The target was an archaeal toxin of the RelE/ParE family, from a type II toxin-antitoxin system, and the sequence used may represent a single domain. Its binding site lay mainly on β-strands and adjoining helical segments. The binder was an antibody Fv.

Target sequence: MYEIIFSRKAAKFISGLPKKYREKIKNILENLRENPYAYPYKKIKGEVNVYRIRIGRYRLLYEVDKKNGRIIVLKIDKRERVYE

Starting Fv: VH: EVQLQESGPSLVKPSQTLSLTCSVTGDSITRKYWSWIRKFPGNKLEYMGYIDLSGGTYYHPSLKSRISITRDTSKNQYYLQLNSVTTEDTATYYCARQPLDYWGQGTSVTVSS VL: DIVLTQSPATLSVTPGDSVSLSCRASQSVRLKLHWYQQKSHESPRLLIKYASTRASGIPSRFSGSGSGTDFTLSINSVETEDFGMYFCQQSKSDTETFGGGTKLEIK

Predicted structure:
């Protein structure tokens, strides 16, 4: 079971979200603690063990550190982008 | 509470094999990654390698010809073996649990003729 | 190997002073940079994990910042128990490495 670590950026962004989305993210992160590959993820080009998932209109970027038993929430972004 | 304790000889002659034991209480060695780190005179720390959940190992490239990390799950112990030691292997040796949050007290090993 | 360079090598301060310790990595470690304290005759003690997250039981006067290659450990209002060695460590590589340390000593 993994421990969740938040970057300062991700923690600040999440704290500003509506309660509904904060609860949804919390539930998703709890499931990721059991299985970091549980959701439809995309690998980030040029990075090892860095993944992105969609949560409604938001995207959550996270890194999996198997040796240390950590999931690092790197960023969450509310923007919808065709070329990104 | 998780506790780690190193044990083994404090003096080893050059060309001999250094063998150390880490005894773990409060956690199972099959549930985490377990490491050996050494501290040279002058406060330089070197990560030596680890043993993973299934007994697989990783070794620092500079040591991989001389190092072996093994375990005995029934005793909840894991081991360091360092072959063909020289005086440059004189150090304090630590066992630790990844992510290096619990460390043993360390054992001082001198390599001298 | 990812080289971690700590500066300064020694900091001489009076209790109550605030200090910052620097760690620079030779390549990006993203957030996989951690800080340890080691007092004489003791094992290293984890202070800060993943650049800015305090380990359990660590006083709030310790804080960390940075990402990528440049990292800082800050101690607000140094206490007498804080004197000793401070090391940064990266875990991005399986060949983990430590900085050379900063000695925090009483002036």
């Amino acid at each position: 079971m993994y421990e969740i670590i938040f970057s300062r950026k991700a923690a600040k962004f999440i704290s500003g979200l509506p309660k509904k989305y904060r609860e949804k993210i919390k539930n998703i992160l709890e499931n990721l603690r059991e299985n970091p590959y549980a959701y439809p993820y995309k690998k980030i080009k040029g990075e090892v063990n860095v993944y992105r998932i969609r949560i409604g209109r938001y995207r959550l970027l996270y890194e999996v550190d198997k040796k240390n038993g950590r999931i690092i929430v790197l960023k969450i972004d509310k923007r919808e982008r065709v070329y990104e | 509470e998780v506790q780690l304790q190193e044990s083994g000889p404090s003096l080893v002659k050059p060309s001999q094999t250094l063998s150390l034991t880490c005894s773990v209480t409060g956690d199972s060695i099959t549930r985490k990654y377990w490491s050996w780190i050494r501290k040279f005179p002058g406060n330089k720390l070197e990560y030596m390698g680890y043993i993973d959940l299934s007994g697989g190992t990783y070794y620092h490239p500079s040591l991989k010809s001389r190092i072996s990390i093994t375990r005995d799950t029934s005793k909840n112990q894991y081991y360091l073996q360092l072959n063909s030691v020289t005086t440059e292997d004189t150090a304090t040796y630590y066992c630790a649990r990844q992510p290096l949050d619990y460390w043993g007290q360390g054992t001082s090993v001198t390599v001298s003729s | 190997d990812i080289v971690l360079t700590q500066s300064p090598a020694t900091l001489s301060v009076t209790p109550g002073d605030s200090v910052s310790l620097s760690c620079r990595a030779s390549q990006s470690v993203r957030l996989k940079l951690h800080w340890y304290q080691q007092k004489s005759h003791e094992s290293p003690r984890l202070l800060i994990k993943y650049a800015s997250t305090r380990a359990s039981g660590i006083p709030s006067r310790f804080s960390g910042s940075g990402s990528g290659t440049d990292f800082t450990l800050s101690i607000n209002s140094v206490e007498t128990e804080d004197f000793g060695m401070y090391f940064c460590q990266q875990s991005k590589s399986d060949t983990e490495t430590f900085g050379g340390g900063t000695k925090l000593e009483i002036k």

On the target, the site combined hydrophobic strand residues (Ile5, Ile72, Leu74), acidic residues (Glu3, Glu47, Glu63, Asp65), basic residues (Arg8, Lys67, Arg70) and Asn68. Below, binder residues are prefixed VH or VL, and unprefixed residues belong to the target. Numbering is sequential along each chain and follows no antibody scheme.

Each variant was built on and compared with the reference, the best design at that point. All structures and binding effects were computed rather than measured, and may be in error.

## Variant 1: VH Y33M

Placed in the starting design, VH Y33M seemed highly unfavorable to predicted binding. VH Tyr33, in CDR-H1, had rested against Lys67, whereas the methionine variant could not be reliably positioned on the target. A flat ring may support the lysine's aliphatic stem better than a flexible chain does.

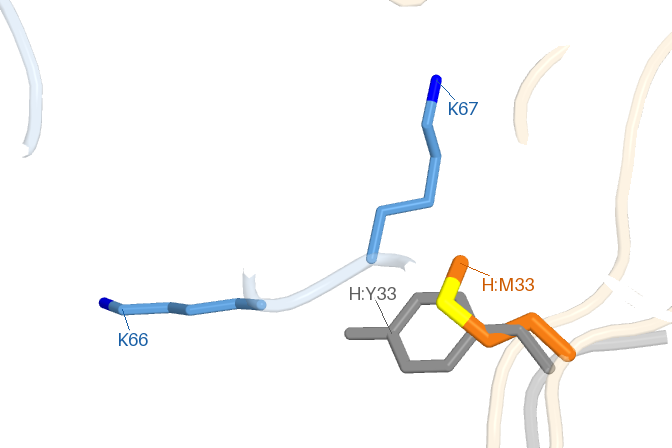
VH Y33M beside Lys66 and Lys67, with the old side chain in gray, the new one in orange and target residues in blue. Each close-up shows one of several predicted models, with close polar atoms joined by dashes; the description keeps to bonds found in a majority of the models.

## Variant 2: VL S91H

The computed outcome of VL S91H was a more stable complex. VL Ser91, in CDR-L3, had only grazed Asp65 and Asn68, and the longer histidine hydrogen-bonded to both. VL Lys32 lost its salt bridge to Asp65 but gained packing against Ile72. The added polar reach probably outweighed that loss, and this variant became the reference.

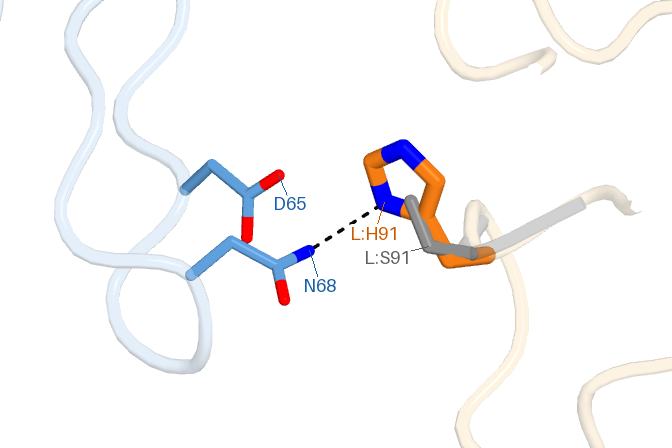
VL S91H with Asp65 and Asn68.

## Variant 3: VL Y50W

There was reason to expect much weaker binding with VL Y50W. In CDR-L2, VL Tyr50 had lain across Ile5, Arg70 and Ile72 and hydrogen-bonded to Asp65. Tryptophan gave no dependable binding mode, perhaps because its larger ring could not fit against the strands.

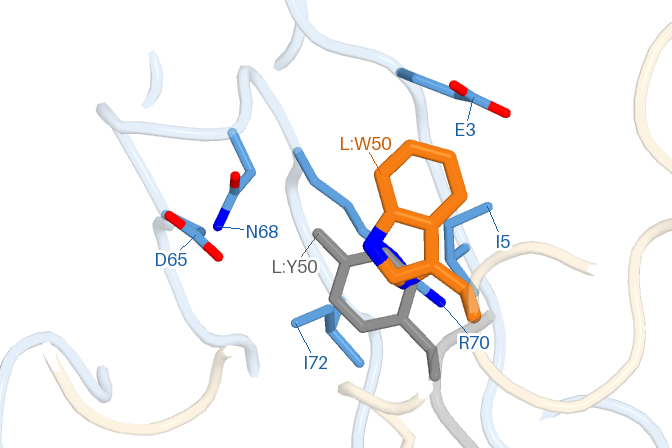
VL Y50W among Ile5, Asp65, Arg70 and Ile72.

## Variant 4: VL R30F

Following VL R30F, the modelled complex was less stable. VL Arg30, in CDR-L1, had formed salt bridges with Glu47 and Glu63, while phenylalanine found no consistent partner. VL Lys32 also lost its packing against Glu63 and Asp65, and VL His91 its bond to Asp65. This acidic patch appeared to suit a positive charge better than a nonpolar ring.

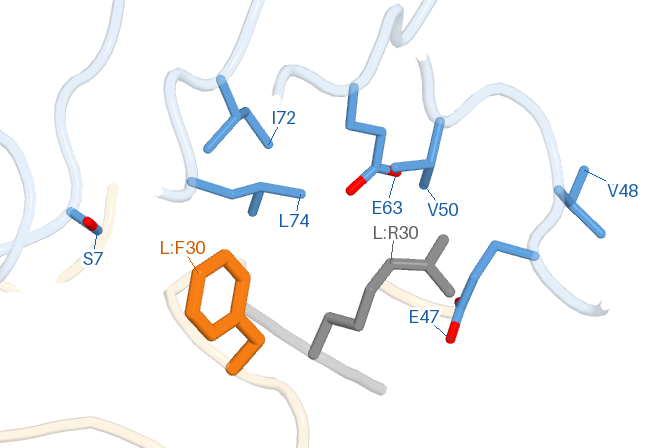
VL R30F near Glu47, Glu63 and neighboring target residues.

## Variant 5: VL Y50F

Under VL Y50F, the interface was predicted to become much weaker. The change kept the ring but removed the hydroxyl that had bonded to Asp65, and no well-defined complex emerged. In this background, a ring so close to charged residues may have been tolerable only with that polar anchor.

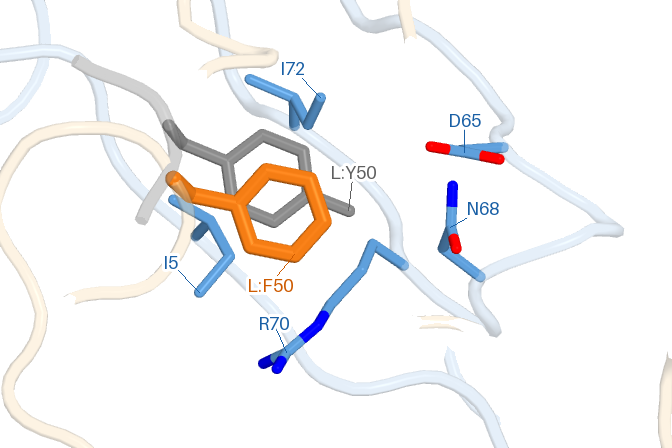
VL Y50F with Ile5, Asp65, Asn68, Arg70 and Ile72.

## Variant 6: VH P99R

For VH P99R, the prediction was far poorer binding. VH Pro99, in CDR-H3, had sat against Asn68 and Arg70, and with arginine the placement of the Fv became uncertain. Repulsion from Arg70, extra bulk or the loss of proline's backbone constraint could each have contributed.

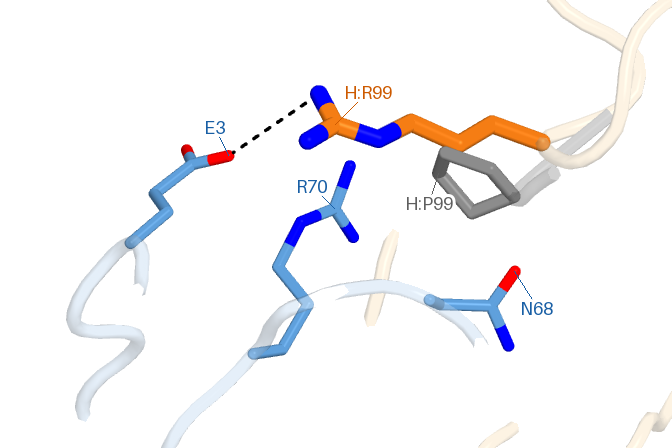
VH P99R near Glu3, Asn68 and Arg70.

## Variant 7: VH Q98H and VL Y50V

Introduced together, VH Q98H and VL Y50V seemed highly favorable to predicted binding. In CDR-H3, VH His98 kept the glutamine's contact with Lys67 and added a hydrogen bond to Asn68. VL Val50 still covered Ile5, Arg70 and Ile72, although it could not bond to Asp65.

Nearby, VL Lys32 regained its salt bridge to Asp65, and VL His34 bonded to Arg70. VL Lys49 now touched Ile5 and no longer lay close to the like charge of Arg70, while VL His91 lost its hydrogen bonds to the target. The compact valine may have let its neighbors settle, but neither change was tested alone, so the credit could not be divided. Both were carried forward.

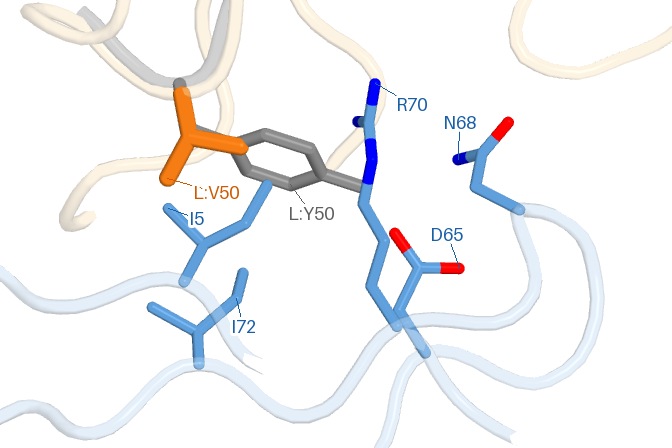
VL Y50V with Ile5, Asp65, Asn68, Arg70 and Ile72.

## Variant 8: VL E96Q

VL E96Q was computed to destabilize the complex greatly. VL Glu96, in CDR-L3, had formed a salt bridge with Lys67, and the variant had no reliable bound arrangement. Because glutamine is similar in size to glutamate, the missing charge was the likely cause.

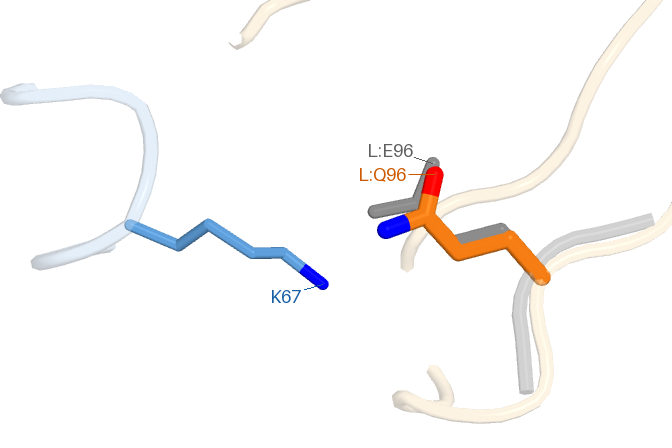
VL E96Q beside Lys67, with the variant overlaid on the earlier design's pose.

## Variant 9: VL D94Y

VL D94Y was expected to make binding much weaker. VL Asp94, also in CDR-L3, had likewise paired with Lys67, and the tyrosine variant could not be placed with confidence. The lysine apparently needed an acidic partner here too, although the ring's bulk may also have interfered.

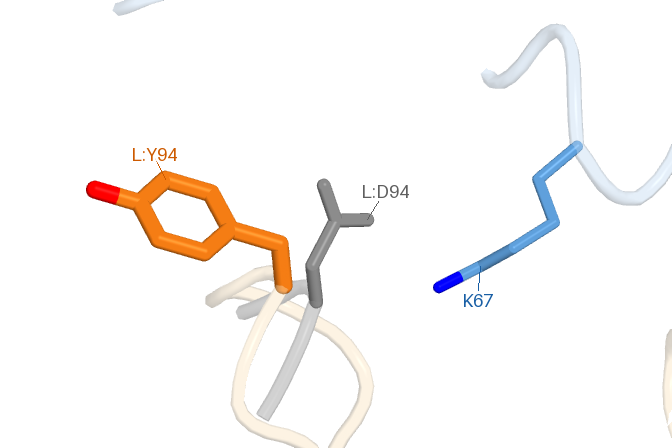
VL D94Y beside Lys67, superimposed on the earlier design's pose.

## Variant 10: VL S52Q

After VL S52Q, the predicted complex was more stable. VL Ser52, in CDR-L2, had simply leaned against Arg8. Glutamine kept that contact and added hydrogen bonding, both from its own backbone to Arg8 and to the backbone of Arg8. These bonds plausibly secured this helical part of the site, and the change entered the reference.

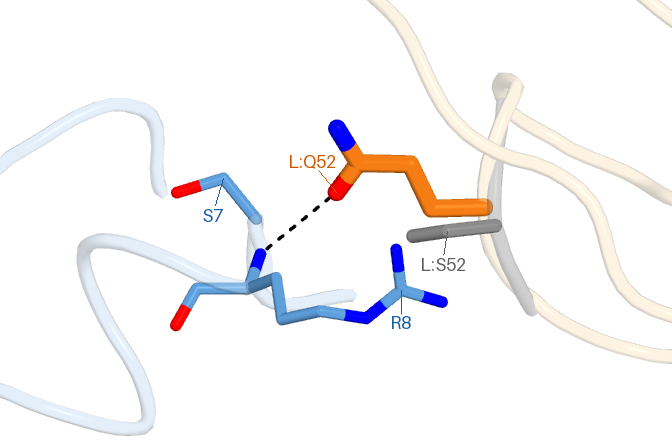
VL S52Q with Ser7 and Arg8.

## Variant 11: VH Y33S and VL E96D

With VH Y33S and VL E96D, the modelled interface became weaker. VH Ser33 still touched Lys67 and now bonded to its backbone, and VL Asp96 preserved the salt bridge. VL His91 bonded again to Asp65 and Asn68, and the VL Ser93 backbone bonded to Lys67, but VL Asp94 lost its salt bridge to that lysine. The new bonds may not have repaid the loss of that pairing and of the ring, though the effects of the changes could not be separated.

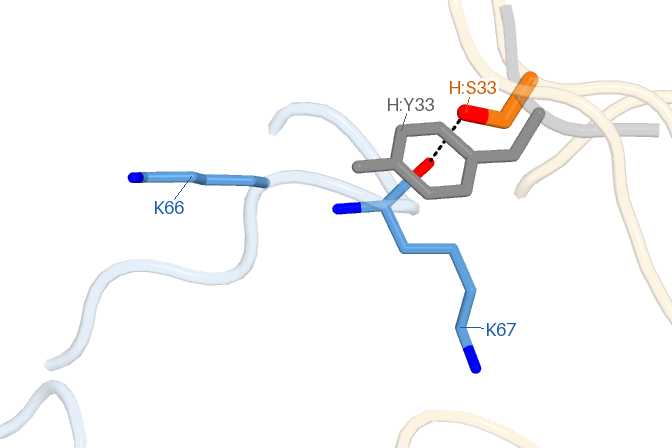
VH Y33S beside Lys66 and Lys67.

## Variant 12: VL K32N and VL H34Y

The net prediction for VL K32N with VL H34Y, both in CDR-L1, was poorer binding. VL Lys32 had packed and formed salt bridges with Glu63 and Asp65, whereas asparagine only hydrogen-bonded to Glu63. VL Tyr34 bonded to Arg70 as histidine had. VL His91 regained its bond to Asn68, but VL Lys49 again lay near Arg70. Lost charge pairing or renewed repulsion might have been responsible, and this variant could not distinguish them.

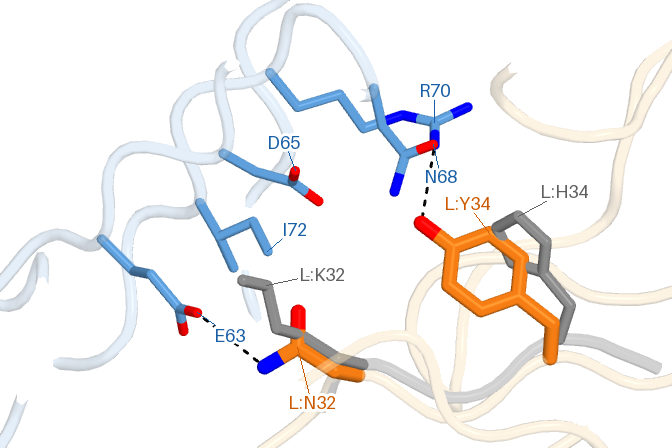
VL K32N and VL H34Y with Glu63, Asp65, Asn68, Arg70 and Ile72.

## Variant 13: VH Y33E

In the reference, VH Y33E appeared strongly unfavorable to computed binding. Replacing the ring that lay against Lys67 left no trustworthy model of the complex, even though glutamate could in principle attract a lysine. Together with the methionine and serine variants, this suggested a need for aromatic packing at this position.

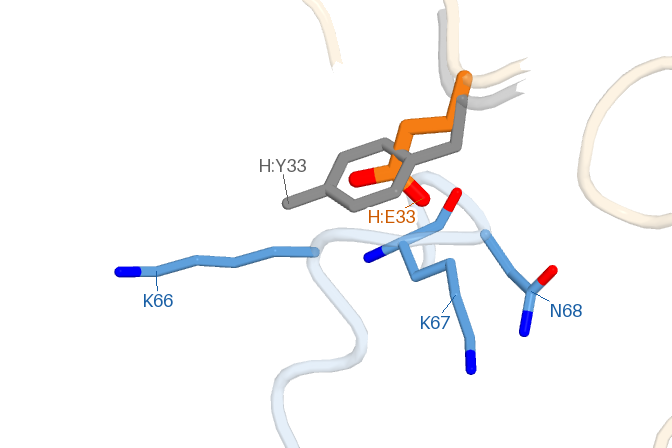
VH Y33E near Lys66, Lys67 and Asn68, overlaid on the earlier design's pose.

## Variant 14: VH Y50M and VL Q52Y

The predicted outcome of VH Y50M with VL Q52Y was a greatly destabilized complex. In CDR-H2, VH Met50 contacted Lys67 as tyrosine had. VL Tyr52 lay against Ser7 and Arg8 and still bonded to the Arg8 backbone, but the bond from its own backbone disappeared. The salt bridge from VL Asp94 to Lys67 was also lost. A disturbed setting for Lys67 was one possible explanation, but neither change could be singled out.

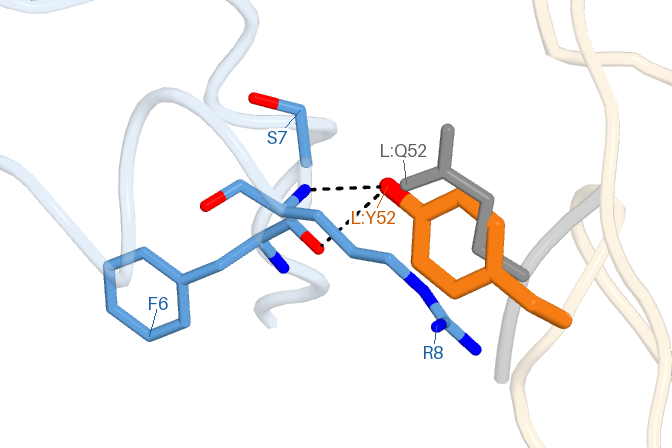
VL Q52Y with Phe6, Ser7 and Arg8.

## Variant 15: VL S93T

VL S93T was expected to make binding neither appreciably stronger nor weaker. At this CDR-L3 position, serine and threonine both merely brushed Lys67, so the added methyl group probably had little to act on. The reference kept its serine.

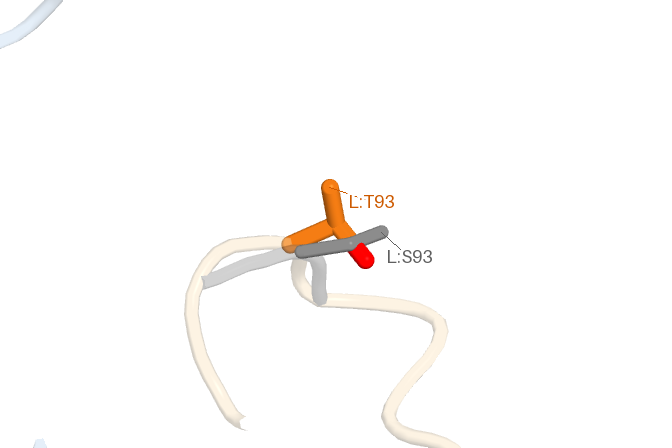
VL S93T, with no target residue near enough to be drawn.

## Variant 16: VH P99I and VL R30S

Following VH P99I and VL R30S, the computed complex was far less stable. The changes removed the proline lying against Asn68 and Arg70 and the arginine paired with Glu47 and Glu63, and no clear binding mode remained. Other replacements at each position had already fared poorly, so either change could have contributed.

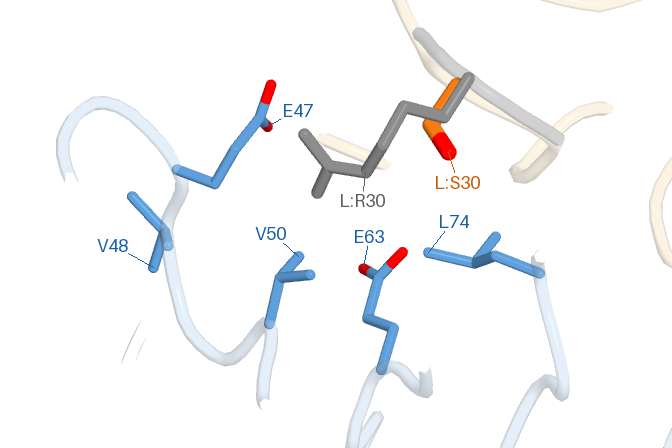
VL R30S near Glu47, Val48, Val50, Glu63 and Leu74 of the target.

## Variant 17: VL H34Y

Under VL H34Y alone, the interface was predicted to weaken greatly. Tyrosine kept the hydrogen bond to Arg70 and also packed against it, and VL His91 bonded to Asp65. However, VL Lys49 now pressed against Arg70, suggesting that crowding and repulsion outweighed the added contacts. Variant 12 had suffered less against the same reference, so VL K32N apparently softened the cost of this tyrosine, for reasons the contacts left unclear.

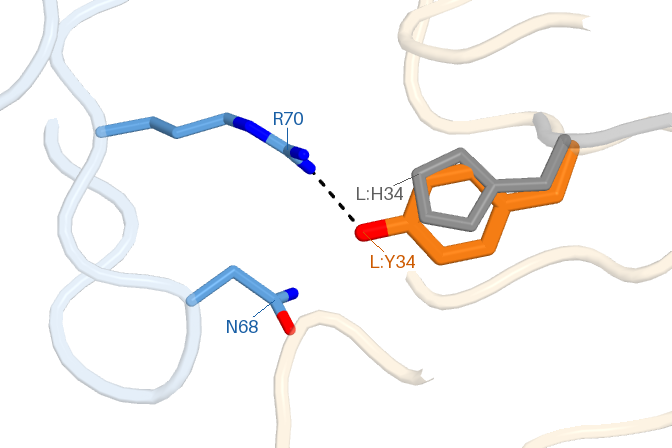
VL H34Y beside Asn68 and Arg70.

## Variant 18: VL V50Q

For VL V50Q, the result was much poorer predicted binding. Glutamine retained the valine's contacts with Ile5, Arg70 and Ile72 and added a hydrogen bond to Arg70, which VL Lys49 also came to touch. Burying an amide against the isoleucines, or bringing lysine and arginine together, may have cost more than the bond returned.

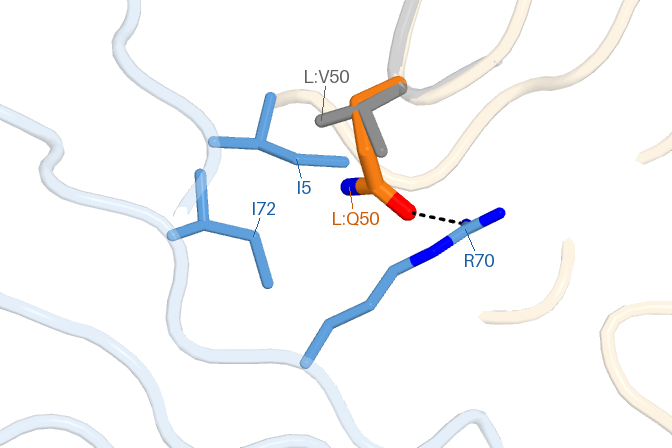
VL V50Q with Ile5, Arg70 and Ile72.

## Final design and target preferences

The best design was variant 10, which carried VH Q98H, VL Y50V, VL S52Q and VL S91H. Its interface was modelled with confidence, and its predicted binding was far better than that of the starting Fv.

Final Fv: VH: EVQLQESGPSLVKPSQTLSLTCSVTGDSITRKYWSWIRKFPGNKLEYMGYIDLSGGTYYHPSLKSRISITRDTSKNQYYLQLNSVTTEDTATYYCARHPLDYWGQGTSVTVSS VL: DIVLTQSPATLSVTPGDSVSLSCRASQSVRLKLHWYQQKSHESPRLLIKVAQTRASGIPSRFSGSGSGTDFTLSINSVETEDFGMYFCQQHKSDTETFGGGTKLEIK

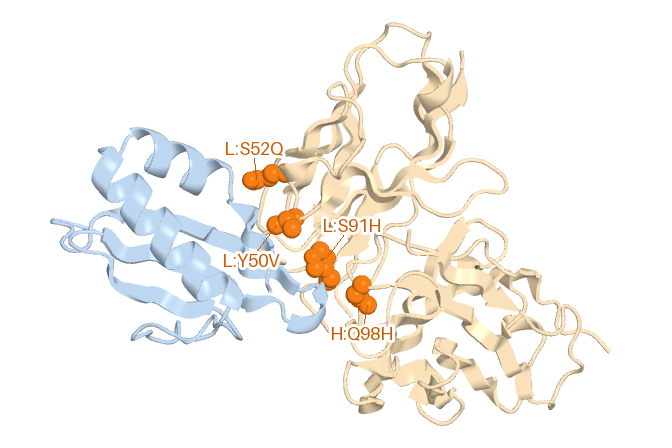
The final complex, with the target in pale blue, the binder in pale orange and side chains that differ from the start as orange spheres.

The predictions favored surrounding Lys67 with rings (VH Tyr33, VH Tyr50 and VH His98) and carboxylates (VL Asp94 and VL Glu96). The acidic patch of Glu47, Glu63 and Asp65 was best met by positive charge, from VL Arg30 and, on less direct evidence, VL Lys32. Over Ile5 and Ile72, the preferred design used a compact nonpolar residue, VL Val50, which arrived together with VH His98. The untested VL Leu31 covered Leu74.

The predictions also favored the hydrogen-bonding VL Gln52 beside Arg8, and VH Pro99 and VL His34 beside Arg70. VL His91 helped when introduced, although its hydrogen bonds did not persist in the final model.

They weighed against removing rings or charges around Lys67, neutralizing VL Arg30, placing an amide on the isoleucine patch, and bringing bulk or positive charge toward Arg70. Extra hydrogen bonds did not appear to compensate for such mismatches.